Recognition of Methylobacterium thioredoxin by a nanobody

A tryptophan, set just before the pair of active-site cysteines, is the most distinctive residue of this site on thioredoxin from Methylobacterium. The binder is a 114-residue nanobody (VHH). All structures and outcomes described here are computed, and none has been checked by experiment.

Target sequence: MTIPSVTDATFQAEVLDTAAPVLLKLWAPWCGPCRAMNPVIEEVAAEYADEIAVRAANIEADPAIAERLAVRGIPLLVLFRDGAEVGRVSGVLSKTRVCVFIDGHLGSAE

Starting nanobody: QVQLVETGGGLVQPGGSLRLSCTASGFTDDYYILTWYRQAPGKQRELVAVISLSYGDTNYTDSVRGRFTISRDNTKNMVYLQMNSLKPEDTAVYYCNVYNYKSWGQGTQVTVSS

Co-folded model of the target and the binder:
């Protein structure tokens, strides 16, 4: 399963102007660890399908996104809610760590 | 408060080699991407090479691929750009920076003259 991409042209509509929170993965083709996270992010997307949207942005293809978010390094996950960034976390993470990150910012511990 | 200082530039004949050094300090974590850029007179600054500090992944612009090598020595807080098979079109001021940082140092001049 491929995580949907956003571009400089679609970022506003698909990340900021959304009813659901958005988890955005920043990556680049040369970043092996970024690709290693793909299975984790796909599992998170499936588990949170009714709660969040999950998207990816290639910082080489769409440098304005990376500039806007002040990306200094990758892999990077950024969580958006109501058109604003609510948190970010860097590095290669387990599914559990990603879920804790999401839950901690959205308050979705049931 | 990341601090980056470039050294190692000089004058070299075509086909020669130089190694540029970037002394790096002030990092608050290991997830930065370090870059080498260059700017020839009258041209826009262009990306030359990148290295991930945490993971060691690298990439290069096509015009230098196979000739330049970016590397890191964590024990000395150093990032290097080894430049081989230099050509006159490689003449530029070379800059080391963190990806997306807007502040630039003075750079180091590389001149490849026939």
């Amino acid at each position: 399963m491929t995580i949907p991409s956003v571009t400089d042209a679609t970022f506003q509509a698909e990340v900021l102007d959304t009813a659901a929170p958005v988890l955005l993965k920043l990556w680049a083709p040369w970043c092996g660890p970024c690709r290693a996270m793909n299975p984790v992010i796909e599992e998170v997307a499936a588990e949170y399908a009714d709660e969040i949207a999950v998207r990816a942005a290639n910082i080489e293809a769409d440098p304005a996104i990376a500039e806007r978010l002040a990306v200094r390094g990758i892999p990077l996950l950024v969580l958006f809610r109501d058109g604003a960034e609510v948190g970010r976390v860097s590095g290669v993470l387990s599914k559990t760590r990603v879920c804790v990150f999401i839950d901690g910012h959205l308050g979705s511990a049931e | 408060q990341v601090q980056l200082v470039e050294t190692g530039g000089g004058l070299v004949q075509p086909g020669g080699s130089l190694r540029l050094s970037c002394t790096a300090s002030g990092f608050t974590d290991d997830y930065y991407i370090l870059t080498w850029y260059r700017q020839a007179p009258g041209k826009q600054r262009e990306l030359v090479a990148v290295i991930s500090l945490s993971y060691g992944d690298t990439n290069y612009t096509d015009s230098v691929r196979g000739r330049f090598t970016i590397s890191r020595d964590n024990t000395k807080n150093m990032v290097y750009l080894q430049m081989n098979s230099l050509k006159p079109e490689d003449t530029a001021v070379y800059y080391c920076n963190v990806y997306n940082y807007k502040s630039w140092g003075q750079g180091t001049q590389v001149t490849v003259s026939s």

Numbering runs sequentially along each chain, without an antibody scheme. At the start, the target's Trp30 meets Ile33 of the nanobody's CDR1 loop and Val50, Asp57 and Asn59 of CDR2, while CDR3 lies against target residues that include Ala66, Val71 and Arg72. Each candidate carries edits to the best nanobody so far, the baseline, and is compared with it.

Candidate 1. N100S, in CDR3, is predicted to be strongly deleterious. Asn100 hydrogen-bonds to the target backbone at Ala66 and Val71, and through its own backbone to target Arg72. With serine, the nanobody cannot be placed reliably; the shorter side chain may fail to reach the target backbone.

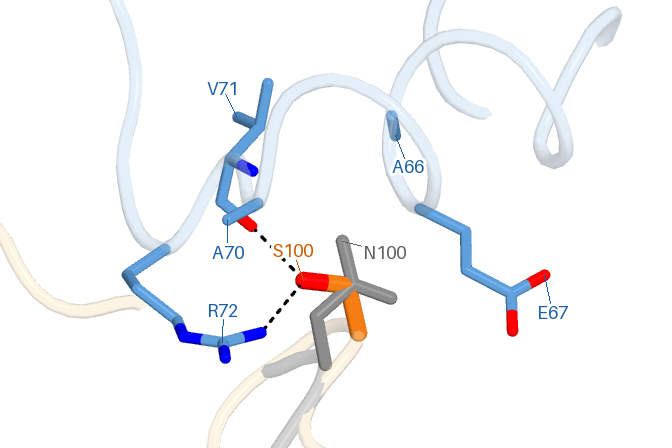
N100S beside target Ala66, Val71 and Arg72, with the old side chain gray, the new one orange and target residues blue. Each close-up shows one of several predicted models, with close polar atoms joined by dashes; the text counts only contacts that most of the models share.

Candidate 2. I33L, in CDR1, comes out ahead in the prediction and becomes the baseline. Both isomers rest against target Trp30, Gly73 and Ile74 and share a main-chain hydrogen bond with Arg72. Binder Tyr99 gains contact with that arginine. Leucine branches farther from the backbone, which may fit this nonpolar patch better.

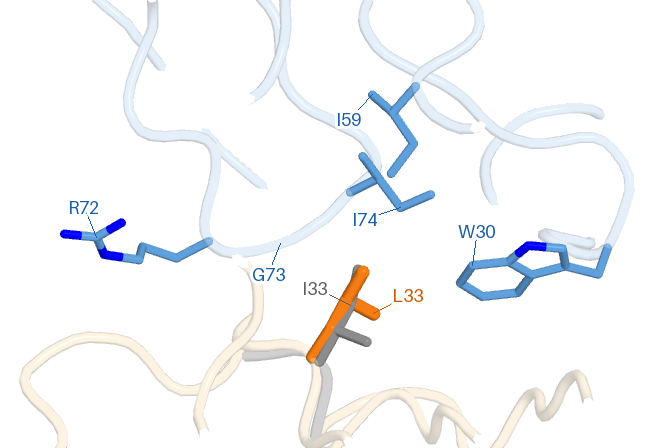
I33L among target Trp30, Arg72, Gly73 and Ile74.

Candidate 3. N59R, in CDR2, is predicted to be neutral and is not kept. Contact with target Trp30 persists, and a hydrogen bond to target Glu60 becomes a salt bridge. The cost of ordering and desolvating arginine may cancel the added attraction.

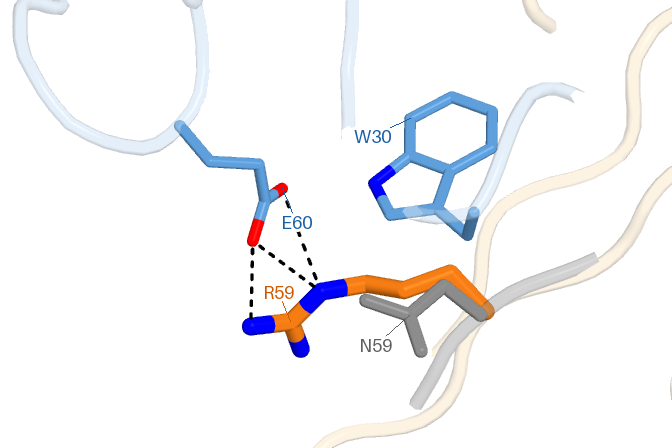
N59R with target Trp30 and Glu60.

Candidate 4. With N100D, computed binding goes down sharply, and the baseline stands. No dependable arrangement of the complex emerges. Aspartate matches asparagine in size but cannot donate side-chain hydrogen bonds. Together with the serine result, this suggests that the target backbone at Ala66 and Val71 needs a donor of suitable reach.

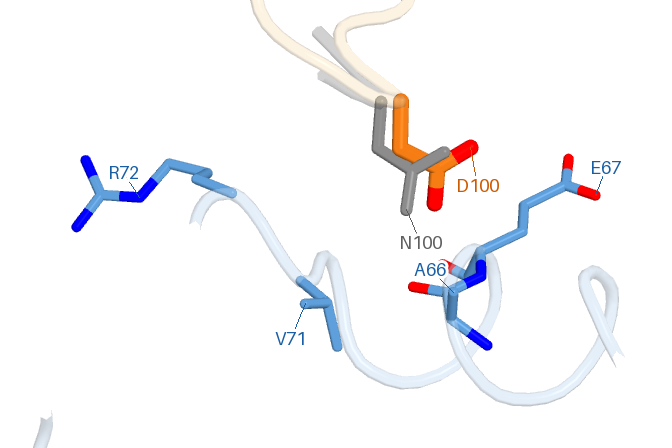
N100D near target Ala66, Glu67, Val71 and Arg72.

Candidate 5. Y32I, in CDR1, leaves computed binding about level and is set aside. Tyrosine lies against target Arg72, whereas isoleucine only grazes Arg72 and Gly73. The aromatic contact therefore seems dispensable.

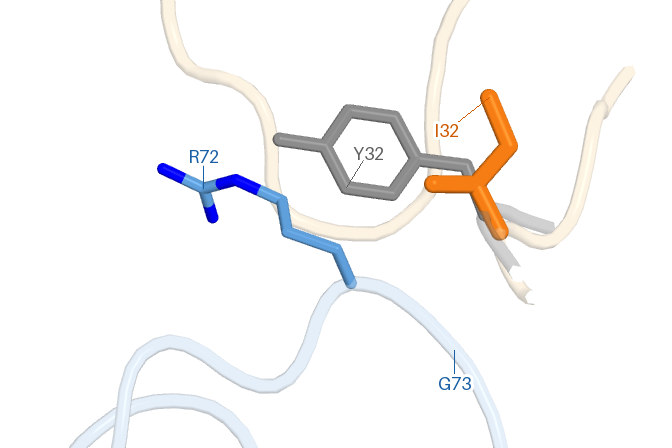
Y32I next to target Arg72 and Gly73.

Candidate 6. For L33I/Y101R, the predicted effect is strongly negative, and neither edit is kept. Ile33 retains leucine's partners, but binder Tyr99 loses target Arg72. In CDR3, Tyr101 brushes that arginine, while Arg101 finds no lasting contact. Undoing the earlier gain probably costs something, and repulsion between the arginines may add to it.

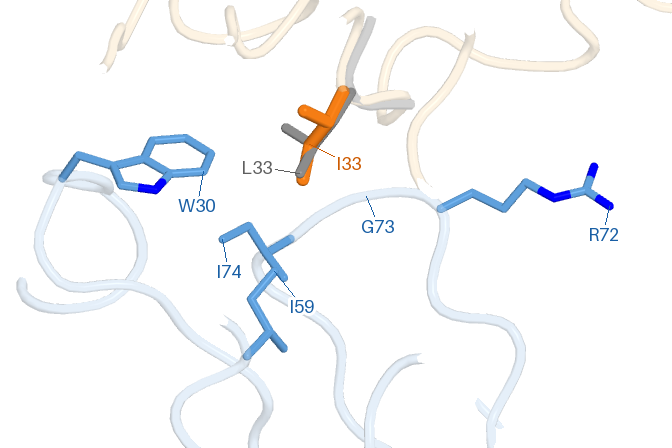
L33I with target Trp30, Arg72, Gly73 and Ile74.

Candidate 7. Y31H, in CDR1, comes out even in the prediction, so tyrosine stays. Either ring sits against target Ser90 and Gly91, a contact that apparently accepts the smaller histidine.

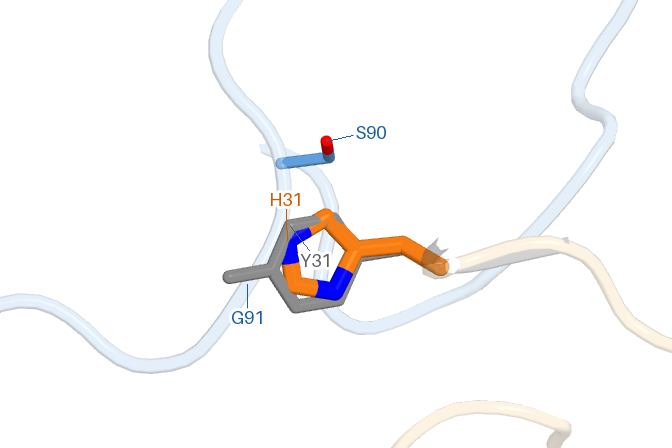
Y31H beside target Ser90 and Gly91.

Candidate 8. Y32A/S52I is predicted to be beneficial, and both edits are carried forward. Ala32 largely gives up target Arg72. In CDR2, Ile52 reaches target Trp30 and Cys31, where serine has no stable partner. Binder Tyr31 gains a main-chain hydrogen bond with target Ile74, while Tyr55 loses target Pro75 and its bond to Val92, and Tyr99 loses target Val71. Added nonpolar cover for the tryptophan is a plausible cause, though neither edit is tested alone.

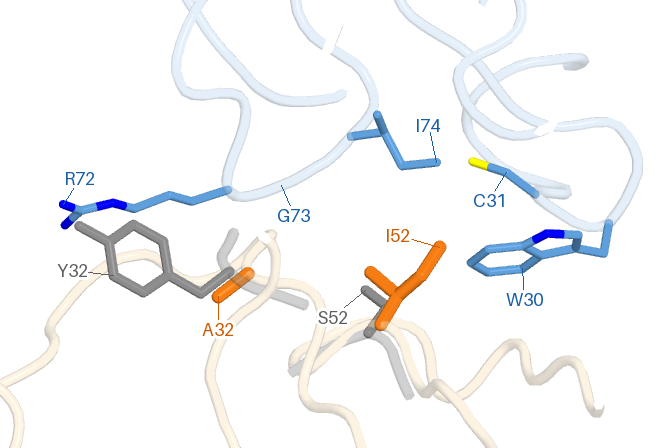
Y32A/S52I with target Trp30, Cys31, Arg72, Gly73 and Ile74.

Candidate 9. Y55F/Y99L/Y101N makes little difference to computed binding, and the baseline holds. In CDR2, Phe55 keeps target Pro33 and Val92 and adds Pro75. In CDR3, Leu99 exchanges target Ile59 and Ala66 for Val71 and Arg72, and Asn101 replaces ring contact with that arginine by a hydrogen bond. These changes may be individually small or may offset one another.

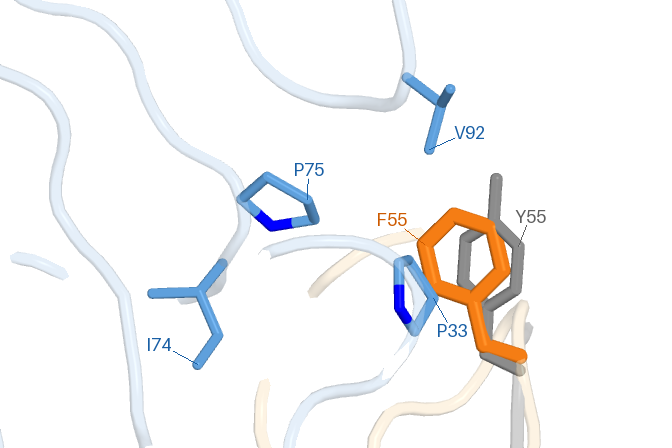
Y55F near target Pro33, Pro75 and Val92.

Candidate 10. D57Y/Y101H comes out behind in the prediction and is dropped. Tyr57 spreads over target Trp30, Gly32 and Pro33 but lacks aspartate's hydrogen bond to the Gly32 backbone, and His101 scarcely reaches target Arg72. Binder Tyr31 shifts from target Ser90 to Ile74 and Pro75, binder Asp29 bonds to Ser90, and Tyr55 leaves target Val92. The missing bond to Gly32 may matter, but the two edits cannot be separated.

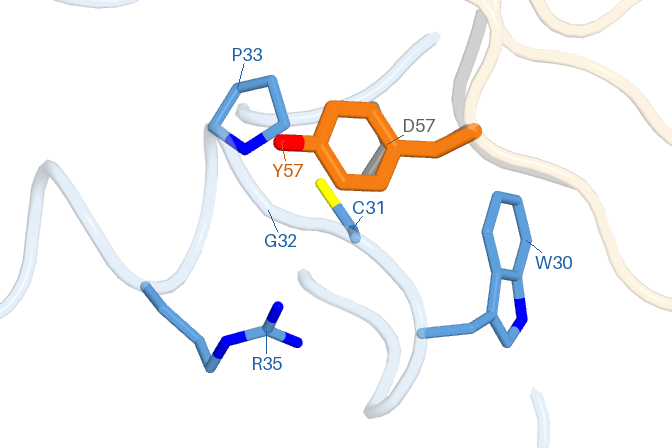
D57Y against target Trp30, Gly32 and Pro33.

Candidate 11. Computed binding goes up with Y55F/G56P/Y99L, which becomes the baseline. Phe55 keeps target Pro33 but loses Val92, and Leu99 trades target Ile59 and Ala66 for Arg72. Binder position 56 has no consistent contact before or after. Binder Tyr31 leaves target Ser90 for Pro33 and Ile74, while Asp29 hydrogen-bonds to that serine. Proline may stiffen CDR2 in a useful shape, although the gain belongs to the three edits together.

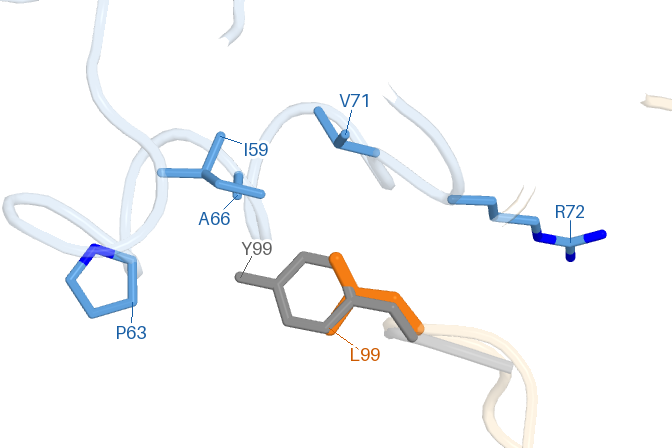
Y99L among target Ile59, Ala66, Val71 and Arg72.

Candidate 12. Y101N alone is predicted to be neutral, and Tyr101 remains. Asparagine preserves contact with target Arg72 and adds a hydrogen bond to it, perhaps merely replacing one made with water.

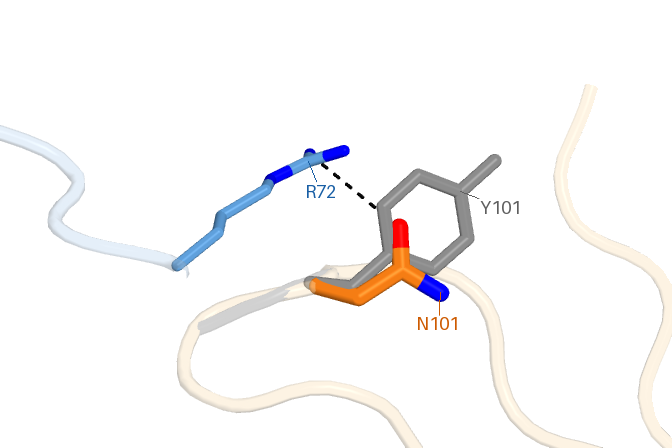
Y101N beside target Arg72.

Candidate 13. Y31I/N59Y falls far behind in the prediction and is discarded. In the baseline, Tyr31 nestles among target Pro33, Ile74, Pro75, Gly91 and Val92, with hydrogen bonds to the backbone of Ile74 and Val92. Asn59 touches target Trp30 and bonds to Glu60. The edited complex is too uncertain to interpret, and disruption at either position could be responsible.

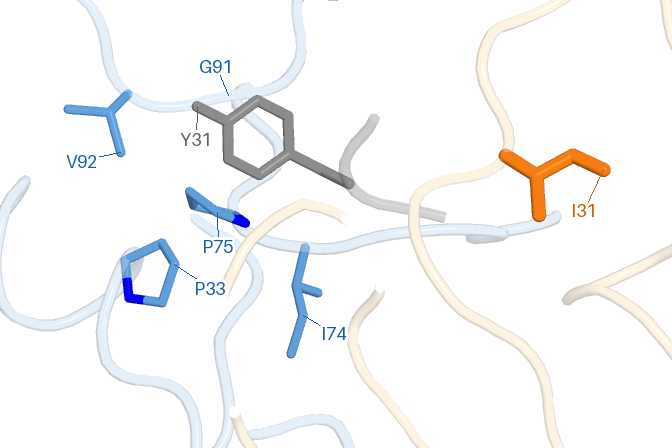
Y31I, laid onto the earlier design's pose, with target Pro33, Ile74, Pro75, Gly91 and Val92.

Candidate 14. D57P has a large negative predicted effect and is not adopted. Aspartate leans on target Trp30 and hydrogen-bonds to the Gly32 backbone, whereas proline only skims these residues and Pro33. Loss of that bond is a likely cause, consistent with candidate 10, and proline may also distort the binder's backbone.

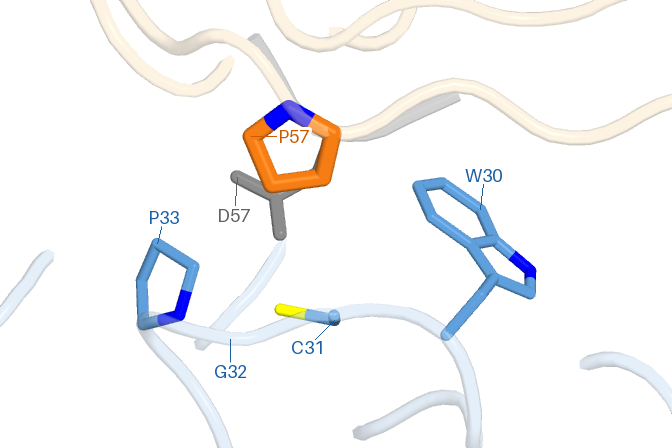
D57P near target Trp30, Cys31, Gly32 and Pro33.

Candidate 15. For L53W, in CDR2, the predicted effect is positive, and the edit joins the baseline. Neither leucine nor tryptophan makes sustained contact with the target, so the contacts do not explain the gain.

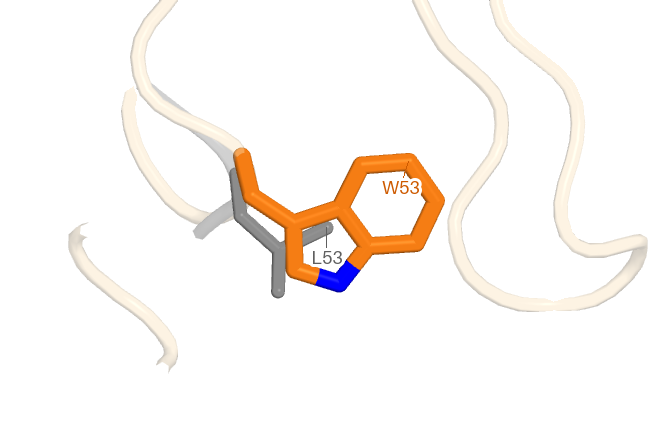
L53W, with no target residue close enough to be drawn.

Candidate 16. L33W is predicted to be highly deleterious, so leucine stays. Tryptophan keeps the old partners and adds target Ala28 and Ile59. Binder Tyr31 loses its packing against target Ile74, Asn100 exchanges target Ala70 for Glu67, and both Leu99 and Asn100 gain interactions with target Arg72. Despite the added contacts, the bulky ring probably crowds a space suited to leucine.

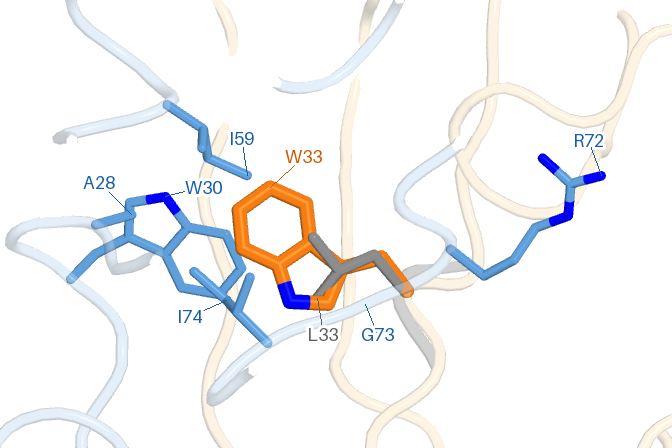
L33W among target Ala28, Trp30, Ile59 and Ile74.

Candidate 17. With Y31H/D57T/L99F, computed binding goes down, and the baseline is unchanged. His31 keeps the main-chain bond to target Ile74 but withdraws to Ser90 and Gly91, losing the prolines and the bond to Val92. Thr57 touches target Trp30 and Pro33 without bonding to Gly32. Phe99 gains target Ile59 and Ala66, and binder Asn100 loses target Ala70. Tyr31 has more to lose now than in candidate 7, but no single edit can be blamed.

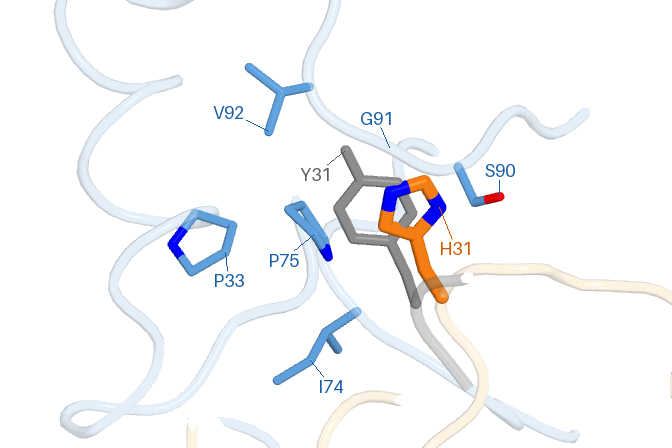
Y31H with target Pro33, Ile74, Ser90, Gly91 and Val92.

The best design overall is candidate 15, which carries Y32A/I33L/S52I/L53W/Y55F/G56P/Y99L. It comes out far ahead of the starting nanobody in the prediction, and its interface is modelled with confidence.

Final nanobody: QVQLVETGGGLVQPGGSLRLSCTASGFTDDYALLTWYRQAPGKQRELVAVIIWSFPDTNYTDSVRGRFTISRDNTKNMVYLQMNSLKPEDTAVYYCNVLNYKSWGQGTQVTVSS

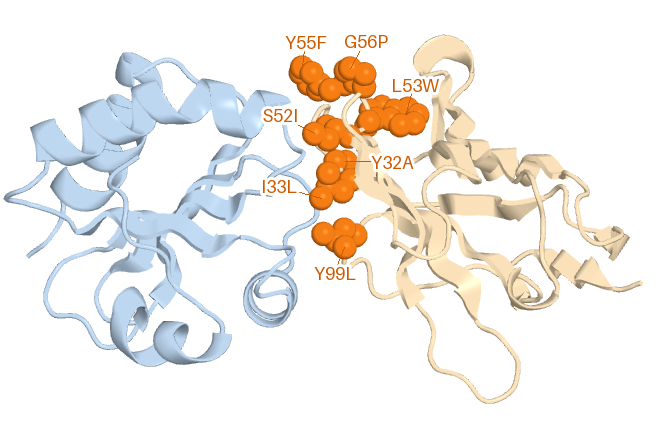
The final complex, with the target pale blue, the binder pale orange and side chains that differ from the start as orange spheres.

The predictions favor a binder that covers the target's Trp30 with moderately sized nonpolar groups and hydrogen-bonds to the target backbone. Binder Leu33, Val50 and Ile52 supply the cover, with Phe55 on the nearby target Pro33. The backbone bonds call for an amide at binder position 100, facing target Ala66 and Val71, and aspartate at 57, facing target Gly32. Tyrosine at 31, reaching target Ile74 and Val92, is probably preferred too.

The predictions disfavor shortening or charging Asn100, placing proline at 57 and filling position 33 with tryptophan; arginine at 101 is also suspect. An added salt bridge to target Glu60 or hydrogen bond to target Arg72 brings no clear computed gain. CDR2 positions outside the contact surface deserve attention, since tryptophan at 53 improves predicted binding without steadily touching the target.